The target is a bacterial DUF3224 domain-containing protein.

Target sequence: MSKTISGSFEVKLQPLESSAQDPLMGRMSIDKSFTGPLEGSSKGEMLTARTAVDSTAGYVAIEKFSGILEGKKGGFVLQHFGIMSGGNNRLILEVLPDSGTDELMGISGKMEIKRDRGHHYDFHYDLI

Starting nanobody, numbered sequentially along the chain: EVQLVESGGGLVQAGGSLRLSCVASGITISNNIMAWYRQPPGNERDWVATIWVDMTFYADSVKGRFTVSRDNAKNTLYLQMNSLEPEDTATYYCWDNDNNIWGQGTLVTVSS

In silico complex, binder last:
């Protein structure tokens, strides 16, 4: 039974020193706080790249959520693949299969992010 | 020569405002990951804010009071600091994460 929920989150991206030692590549820590039907926090890391074109950037990230999803306690891992180019953003943000814990074991899903007066999510998930 | 130079620090009463500038020379900072850090007297350097592309992120202690921005035409990073508190007293540094270059810092003292 698939479900769709929406809520908001706050995110902190703190730059870290990258081992690549390349001015076009970066690394940041991720700290998120989720509010709404998905309530809790996540921690992770992001790797970034930019090009000679100022409007182009790419990133990948992995973060681990811990908290409550519609009354069920547990955690799961989210993976990001993002490309910003020419003012357009393409983001794939999915639950890593088999990463669910406790009451969230067996979770699968995908998330969409919107930035309109803060950060908001639409989370489409299934729980066996 | 590549450098970042902060300015705009000084003495201000609690509740006041200051705008810090970080001027880059020898490099272009447009779209770089840039950050502000601060070092309170006798303490470690703490993260304050990040700007990446057009996105901004803040430490909890400054959210809602501080705003980071960038003027690419002037090759300058800014930190607007409002509703200053004595706990904001620190030397403020800008950092270009992409090039791993720090500024020399500018002192902000907030009196009660």
């Amino acid at each position: 039974m698939s479900k769709t929920i929406s809520g908001s989150f706050e995110v902190k991206l703190q730059p870290l020193e990258s081992s690549a030692q390349d001015p076009l590549m970066g690394r940041m820590s991720i700290d998120k706080s989720f509010t709404g039907p998905l309530e809790g926090s996540s921690k992770g890391e992001m790797l970034t790249a930019r090009t000679a074109v100022d409007s182009t950037a790419g990133y990948v990230a992995i973060e681990k959520f811990s908290g409550i999803l519609e009354g069920k306690k547990g955690g799961f891992v989210l993976q990001h693949f993002g490309i910003m180019s020419g003012g357009n953003n393409r983001l794939i943000l999915e639950v890593l299969p088999d990463s669910g814990t406790d009451e969230l074991m067996g979770i699968s899903g995908k998330m969409e992010i919107k930035r309109d007066r803060g950060h908001h999510y639409d989370f489409h998930y299934d729980l066996i | 020569e590549v450098q970042l130079v902060e300015s705009g620090g000084g003495l201000v009463q609690a509740g006041g405002s200051l705008r810090l500038s970080c001027v880059a020379s020898g490099i272009t900072i447009s779209n770089n990951i840039m950050a502000w850090y601060r070092q309170p007297p006798g303490n470690e350097r703490d993260w304050v804010a990040t700007i990446w592309v057009d996105m901004t992120f803040y430490a909890d202690s400054v959210k809602g009071r501080f705003t980071v921005s960038r003027d690419n035409a002037k090759n300058t990073l800014y930190l607007q600091m409002n509703s200053l508190e004595p706990e904001d007293t620190a030397t403020y540094y800008c950092w270009d994460n992409d090039n791993n270059i720090w500024g020399q810092g500018t002192l902000v003292t907030v009196s009660s």

All structures and binding effects described here come from computation rather than measurement.

## Variant 1: V53Y

V53Y, in CDR2, was predicted to improve binding. Valine had only grazed target A57 and M84. Tyrosine lay against both, reached target R50 and hydrogen-bonded to the backbone of target D54. That reach probably outweighed the loss of binder N31's packing with target D54 and binder W52's with target M46. This became the working design.

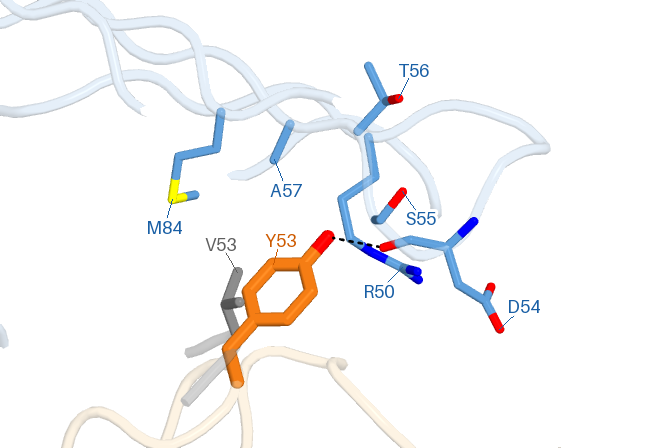
V53Y near target R50, D54, A57 and M84, with the old side chain gray, the new one orange and target residues blue. The close-ups each come from a single predicted structure, whose polar contacts are dashed; some don't hold up in repeat predictions, and the text doesn't count them.

## Variant 2: N32F+I33L+F57L

With N32F+I33L+F57L, predicted affinity fell sharply, and no reliable pose emerged. N32 had hydrogen-bonded to target R50, I33 had rested against target P15 and M28, and F57 had covered target V11 and L13. Disturbing any of these could have been responsible.

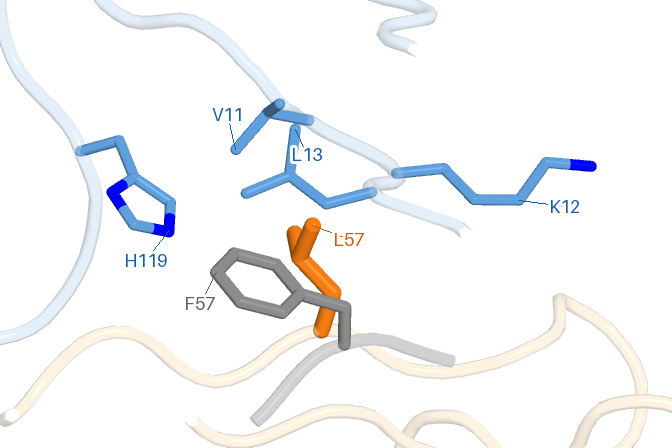
F57L near target V11, K12 and L13.

## Variant 3: W95N

W95N, in CDR3, was computed to be favorable and was carried forward. Tryptophan had contacted target P15, L16 and E17, whereas asparagine made no lasting contact. Binder Y37 also lost its hydrogen bond to the backbone of target P15. These losses do not explain the gain.

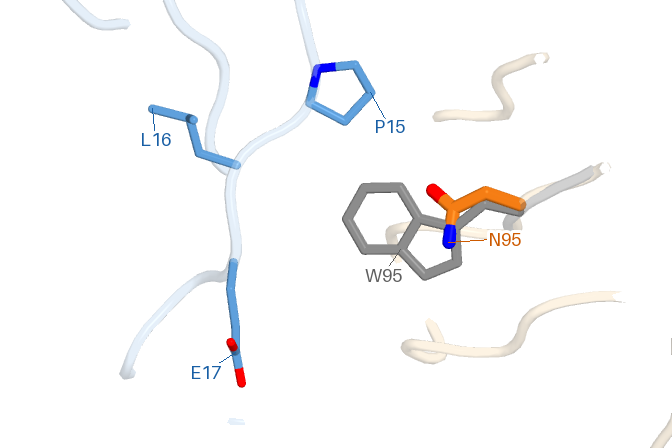
W95N beside target P15, L16 and E17.

## Variant 4: N32S+D54G+D98N

The N32S+D54G+D98N variant was predicted to bind more tightly and became the working design. S32 preserved the hydrogen bond to target R50, and binder position 54 still had no persistent contact. N98 exchanged a salt bridge with R50 for packing against it and hydrogen bonds to the backbone of target P23 and M25, plausibly because an amide can donate to carbonyls where a carboxylate cannot. Binder S30 and N31 gained hydrogen bonds to target D54 and R50, respectively. No single substitution could be credited.

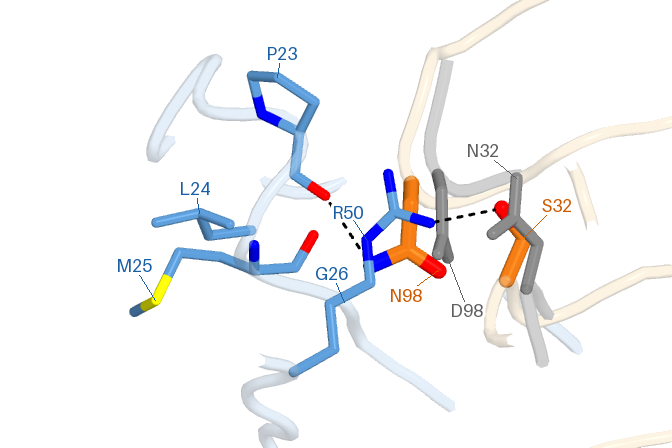
D98N and N32S around target P23, M25 and R50.

## Variant 5: N31S+F57L+N98L

N31S+F57L+N98L was predicted to impair binding severely, leaving no credible pose. N31 had hydrogen-bonded to target R50, T51 and D54, a span serine might not cover, and leucine's side chain could not replace the hydrogen bonds of N98. F57L, shared with variant 2, was also suspect but was not isolated.

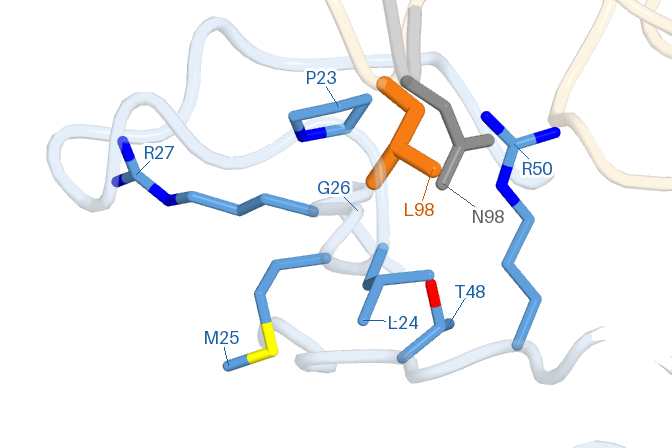
N98L, laid onto the earlier pose, near target P23, M25 and R50.

## Variant 6: F57Y

F57Y left predicted affinity essentially unchanged and was not adopted. Either ring lay against target V11 and L13 in this CDR2 contact, and the added hydroxyl found no partner.

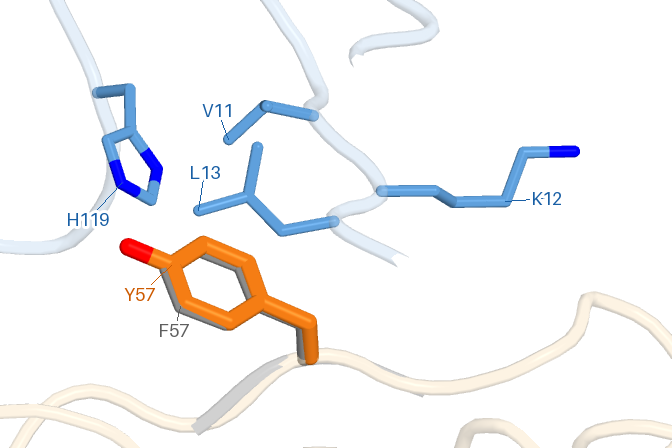
F57Y against target V11 and L13.

## Variant 7: A35D+Y53Q+N95W

By the model, A35D+Y53Q+N95W was far less likely to bind, and its pose could not be settled. It put a charge where A35 had met target P15, removed the ring lying along target S55, A57 and M84, and restored the bulky tryptophan. Their effects could not be separated.

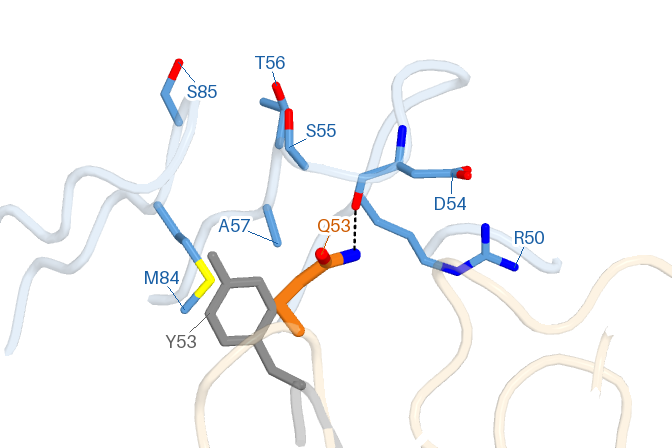
Y53Q near target S55, A57 and M84.

## Variant 8: Y53F

Y53F was computed to be neutral, so tyrosine stayed. Phenylalanine lost the hydrogen bond to the backbone of target S55, but kept the packing with S55, A57 and M84 and added target T56. The hydroxyl therefore seemed dispensable.

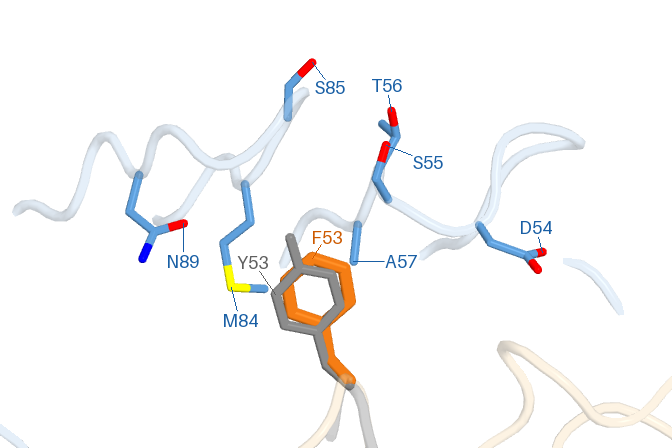
Y53F beside target S55, T56, A57 and M84.

## Variant 9: T50I+Y53Q+N97Y

Predicted affinity dropped steeply with T50I+Y53Q+N97Y, which gave no dependable pose. T50 had hydrogen-bonded to the backbone of target L13, which isoleucine's side chain cannot do. The Y53 ring was also gone, and a larger residue replaced N97 beside target P15. The cause remained unresolved.

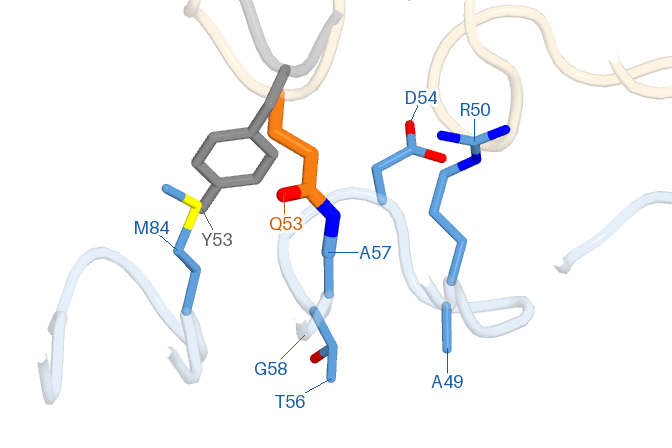
Y53Q near target R50, A57 and M84.

## Variant 10: Y53V

The reversion Y53V made no appreciable difference to predicted binding and was set aside. Valine retained only target M84, while binder N31 and Y37 lost hydrogen bonds to target D54 and P15. Tyrosine's earlier advantage may have depended on the surrounding sequence, which had since changed.

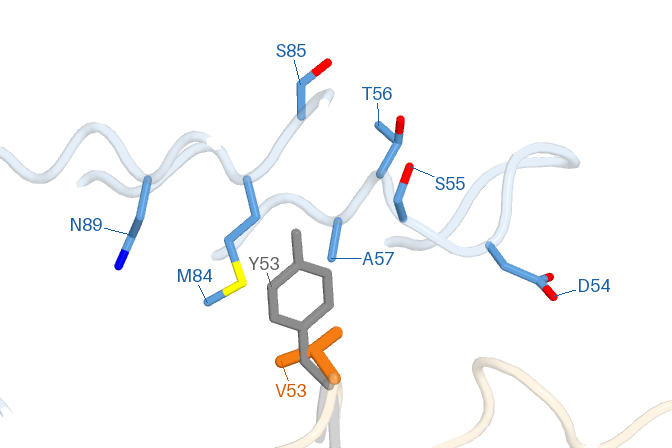
Y53V near target S55, A57 and M84.

## Variant 11: I33A+W52F+Y53G

I33A+W52F+Y53G was computed to be strongly unfavorable. A33 kept target M28 but lost P15, G26 and T48, and G53 scarcely reached target M84. F52 retained tryptophan's target partners, M28, M46, T48, Y59 and M84, and added A57. Shrinking these side chains together probably left the largely hydrophobic surface poorly filled.

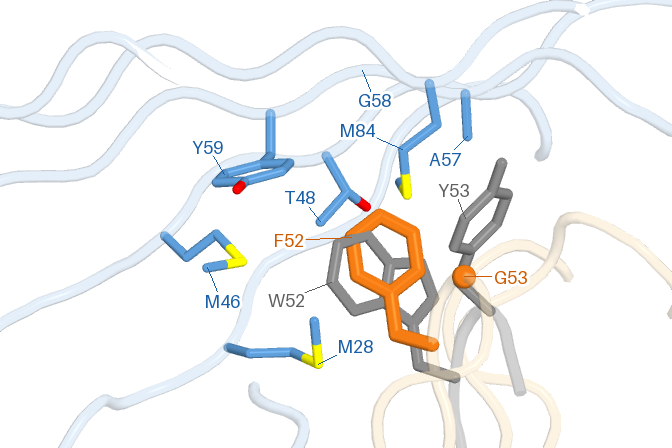
W52F and Y53G over target M28, M46, Y59 and M84.

## Variant 12: T28V

Predicted affinity held steady with T28V, which was not kept. Both side chains only brushed target R50, consistent with this CDR1 position lying at the rim of the interface.

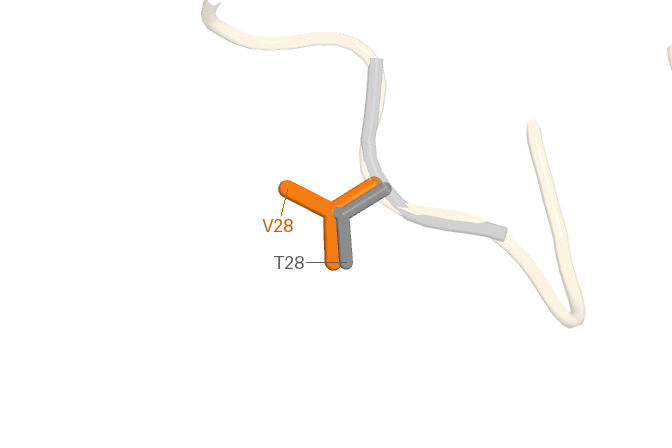
T28V, with no target residue close enough to draw.

## Variant 13: Y53G+N97Y+N98Q

The Y53G+N97Y+N98Q variant was predicted to bind much more weakly. G53 made no lasting contact, and the longer Q98 kept its hydrogen bond to the backbone of target P23 but lost that to M25. Y97 preserved the bonds to the backbone of target L16 and R27. Binder N31 also lost its hydrogen bonds to target R50 and D54, suggesting a wider loosening.

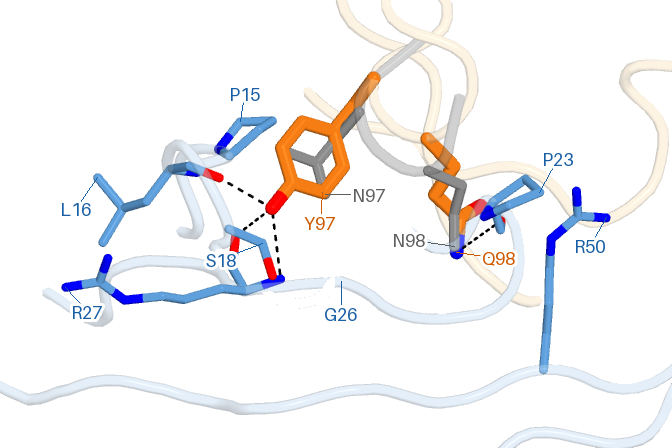
N97Y and N98Q near target P15, L16, P23, R27 and R50.

## Variant 14: N97Y

Alone, N97Y was computed to be neutral and was not adopted. Tyrosine maintained the hydrogen bonds to target L16 and R27 and extended the packing from target P15 to L16 and G26, while binder I33 lost contact with P15 and G26. The setbacks in variants 9 and 13 therefore probably required their other substitutions.

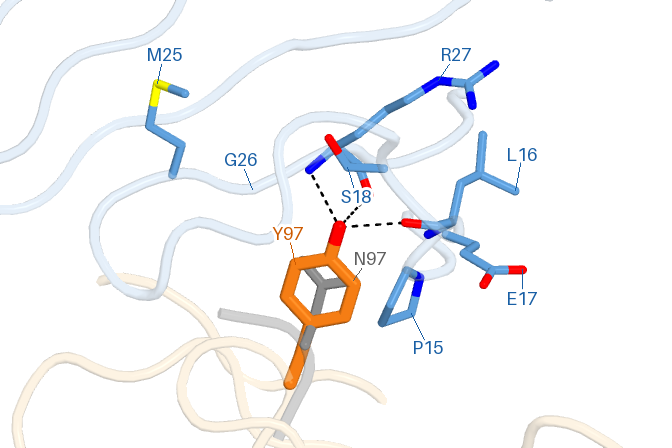
N97Y beside target P15, L16, G26 and R27.

## Variant 15: N97D

N97D was predicted to impair binding greatly. Aspartate lost target P15, L16 and R27, and hydrogen-bonded to target H119 instead. Since both asparagine and tyrosine were accommodated, charge was a likelier cause than size: a carboxylate is costly to bury beside proline and backbone carbonyls.

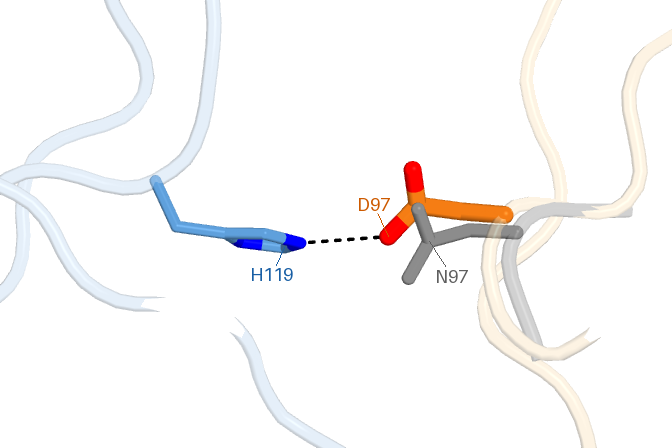
N97D near target H119, with the old binder laid onto the new pose.

## Variant 16: N99V

By the model, N99V was about as likely to bind as the working design, which was retained. Neither residue more than skimmed target P23 and R50, so polarity apparently mattered little here.

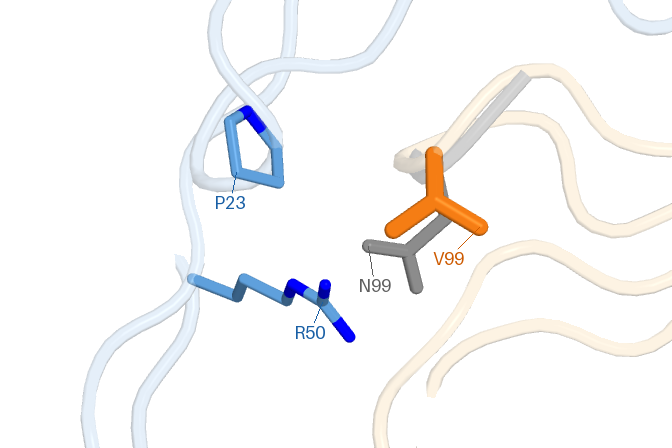
N99V near target P23 and R50.

## Variant 17: W52E

W52E lowered predicted affinity drastically. Tryptophan had covered target M28, M46, T48, Y59 and M84. In an altered pose, glutamate formed a salt bridge with target R115 and a hydrogen bond to target H119. These evidently could not make up for uncovering the hydrophobic patch.

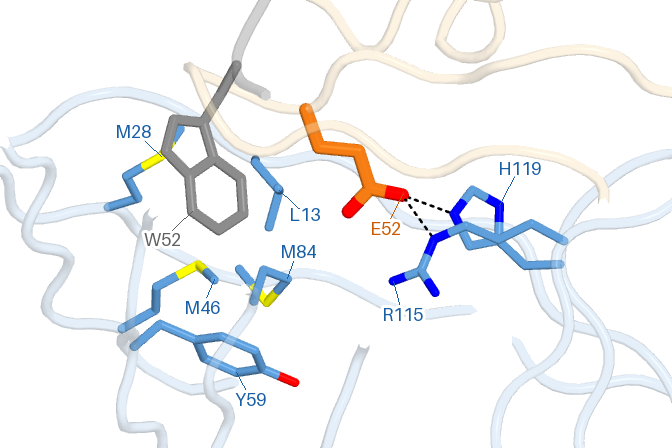
W52E with target M28, M46, Y59, M84, R115 and H119.

## Variant 18: N31I+S32F+Y58F

N31I+S32F+Y58F had little net effect on predicted binding and was not carried forward. The hydrogen bonds from binder positions 31 and 32 to target R50, T51 and D54 disappeared. Instead, I31 leaned on R50 and F32 on target P23, so packing may have compensated. Binder position 58 remained marginal to target K12.

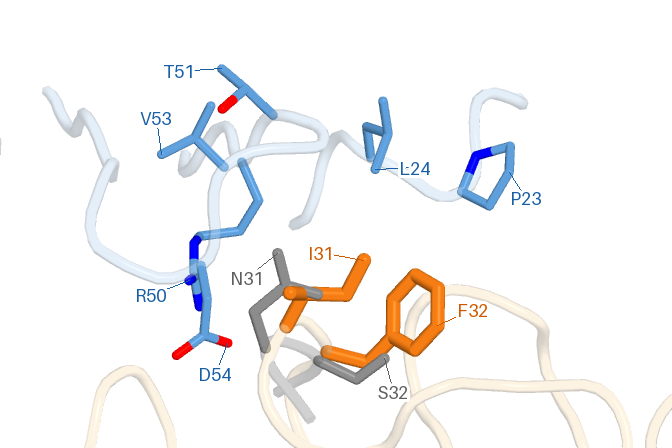
N31I and S32F around target P23, R50 and D54.

## Variant 19: A35D

On its own, A35D was computed to be highly unfavorable, and no trustworthy pose was found. Alanine's methyl group had sat against target P15, where a larger, charged group probably could be neither fitted nor solvated. This substitution alone could have accounted for variant 7.

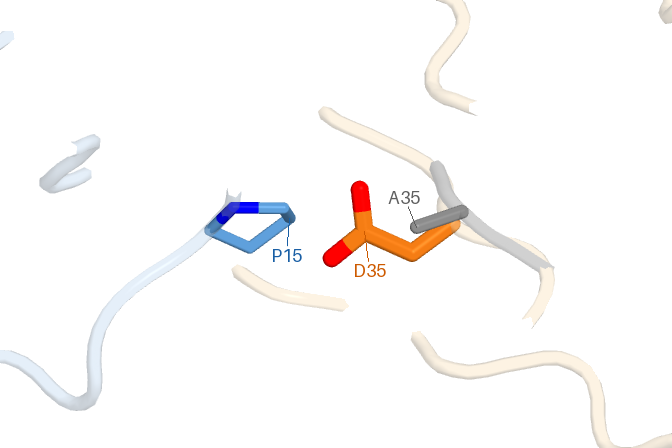
A35D, laid onto the earlier pose, beside target P15.

## What the predictions favor

The best design was variant 4, carrying N32S+V53Y+D54G+W95N+D98N, and it was predicted to bind far more tightly than the starting nanobody.

Final sequence: EVQLVESGGGLVQAGGSLRLSCVASGITISNSIMAWYRQPPGNERDWVATIWYGMTFYADSVKGRFTVSRDNAKNTLYLQMNSLEPEDTATYYCNDNNNNIWGQGTLVTVSS

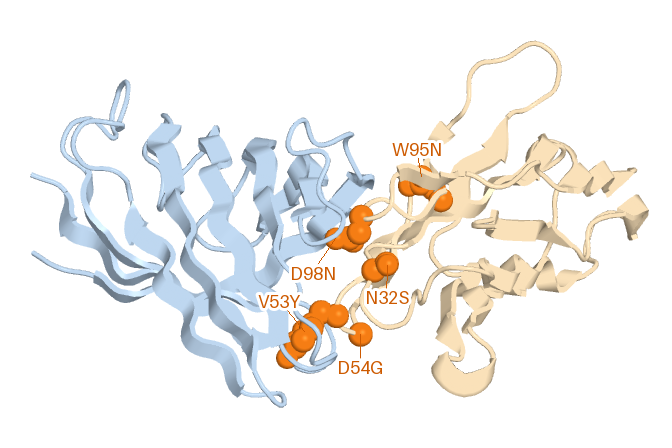
The final complex, with the target pale blue, the binder pale orange and the changed side chains as orange spheres.

The predictions favored a large aromatic residue at binder position 52, over the target's methionine-rich patch, and uncharged residues around target P15: isoleucine at 33, alanine at 35, asparagine rather than tryptophan at 95, and asparagine or tyrosine at 97. Binder position 57 accepted either phenylalanine or tyrosine against target V11 and L13. Position 53 ultimately tolerated tyrosine, phenylalanine or valine.

Binder T50 and N98 supplied hydrogen bonds to the target backbone, and framework D60 and K63 formed salt bridges with target K12 and E10, though none of these was tested alone. Around target R50, binder positions 31 and 32 accepted a polar or a hydrophobic pair, while 28 and 99 were indifferent to valine.

The clearest thing to avoid was negative charge at binder positions 35, 52 and 97. Every combination containing F57L, Y53Q or Y53G was also predicted to be strongly unfavorable, although their individual effects remained unknown.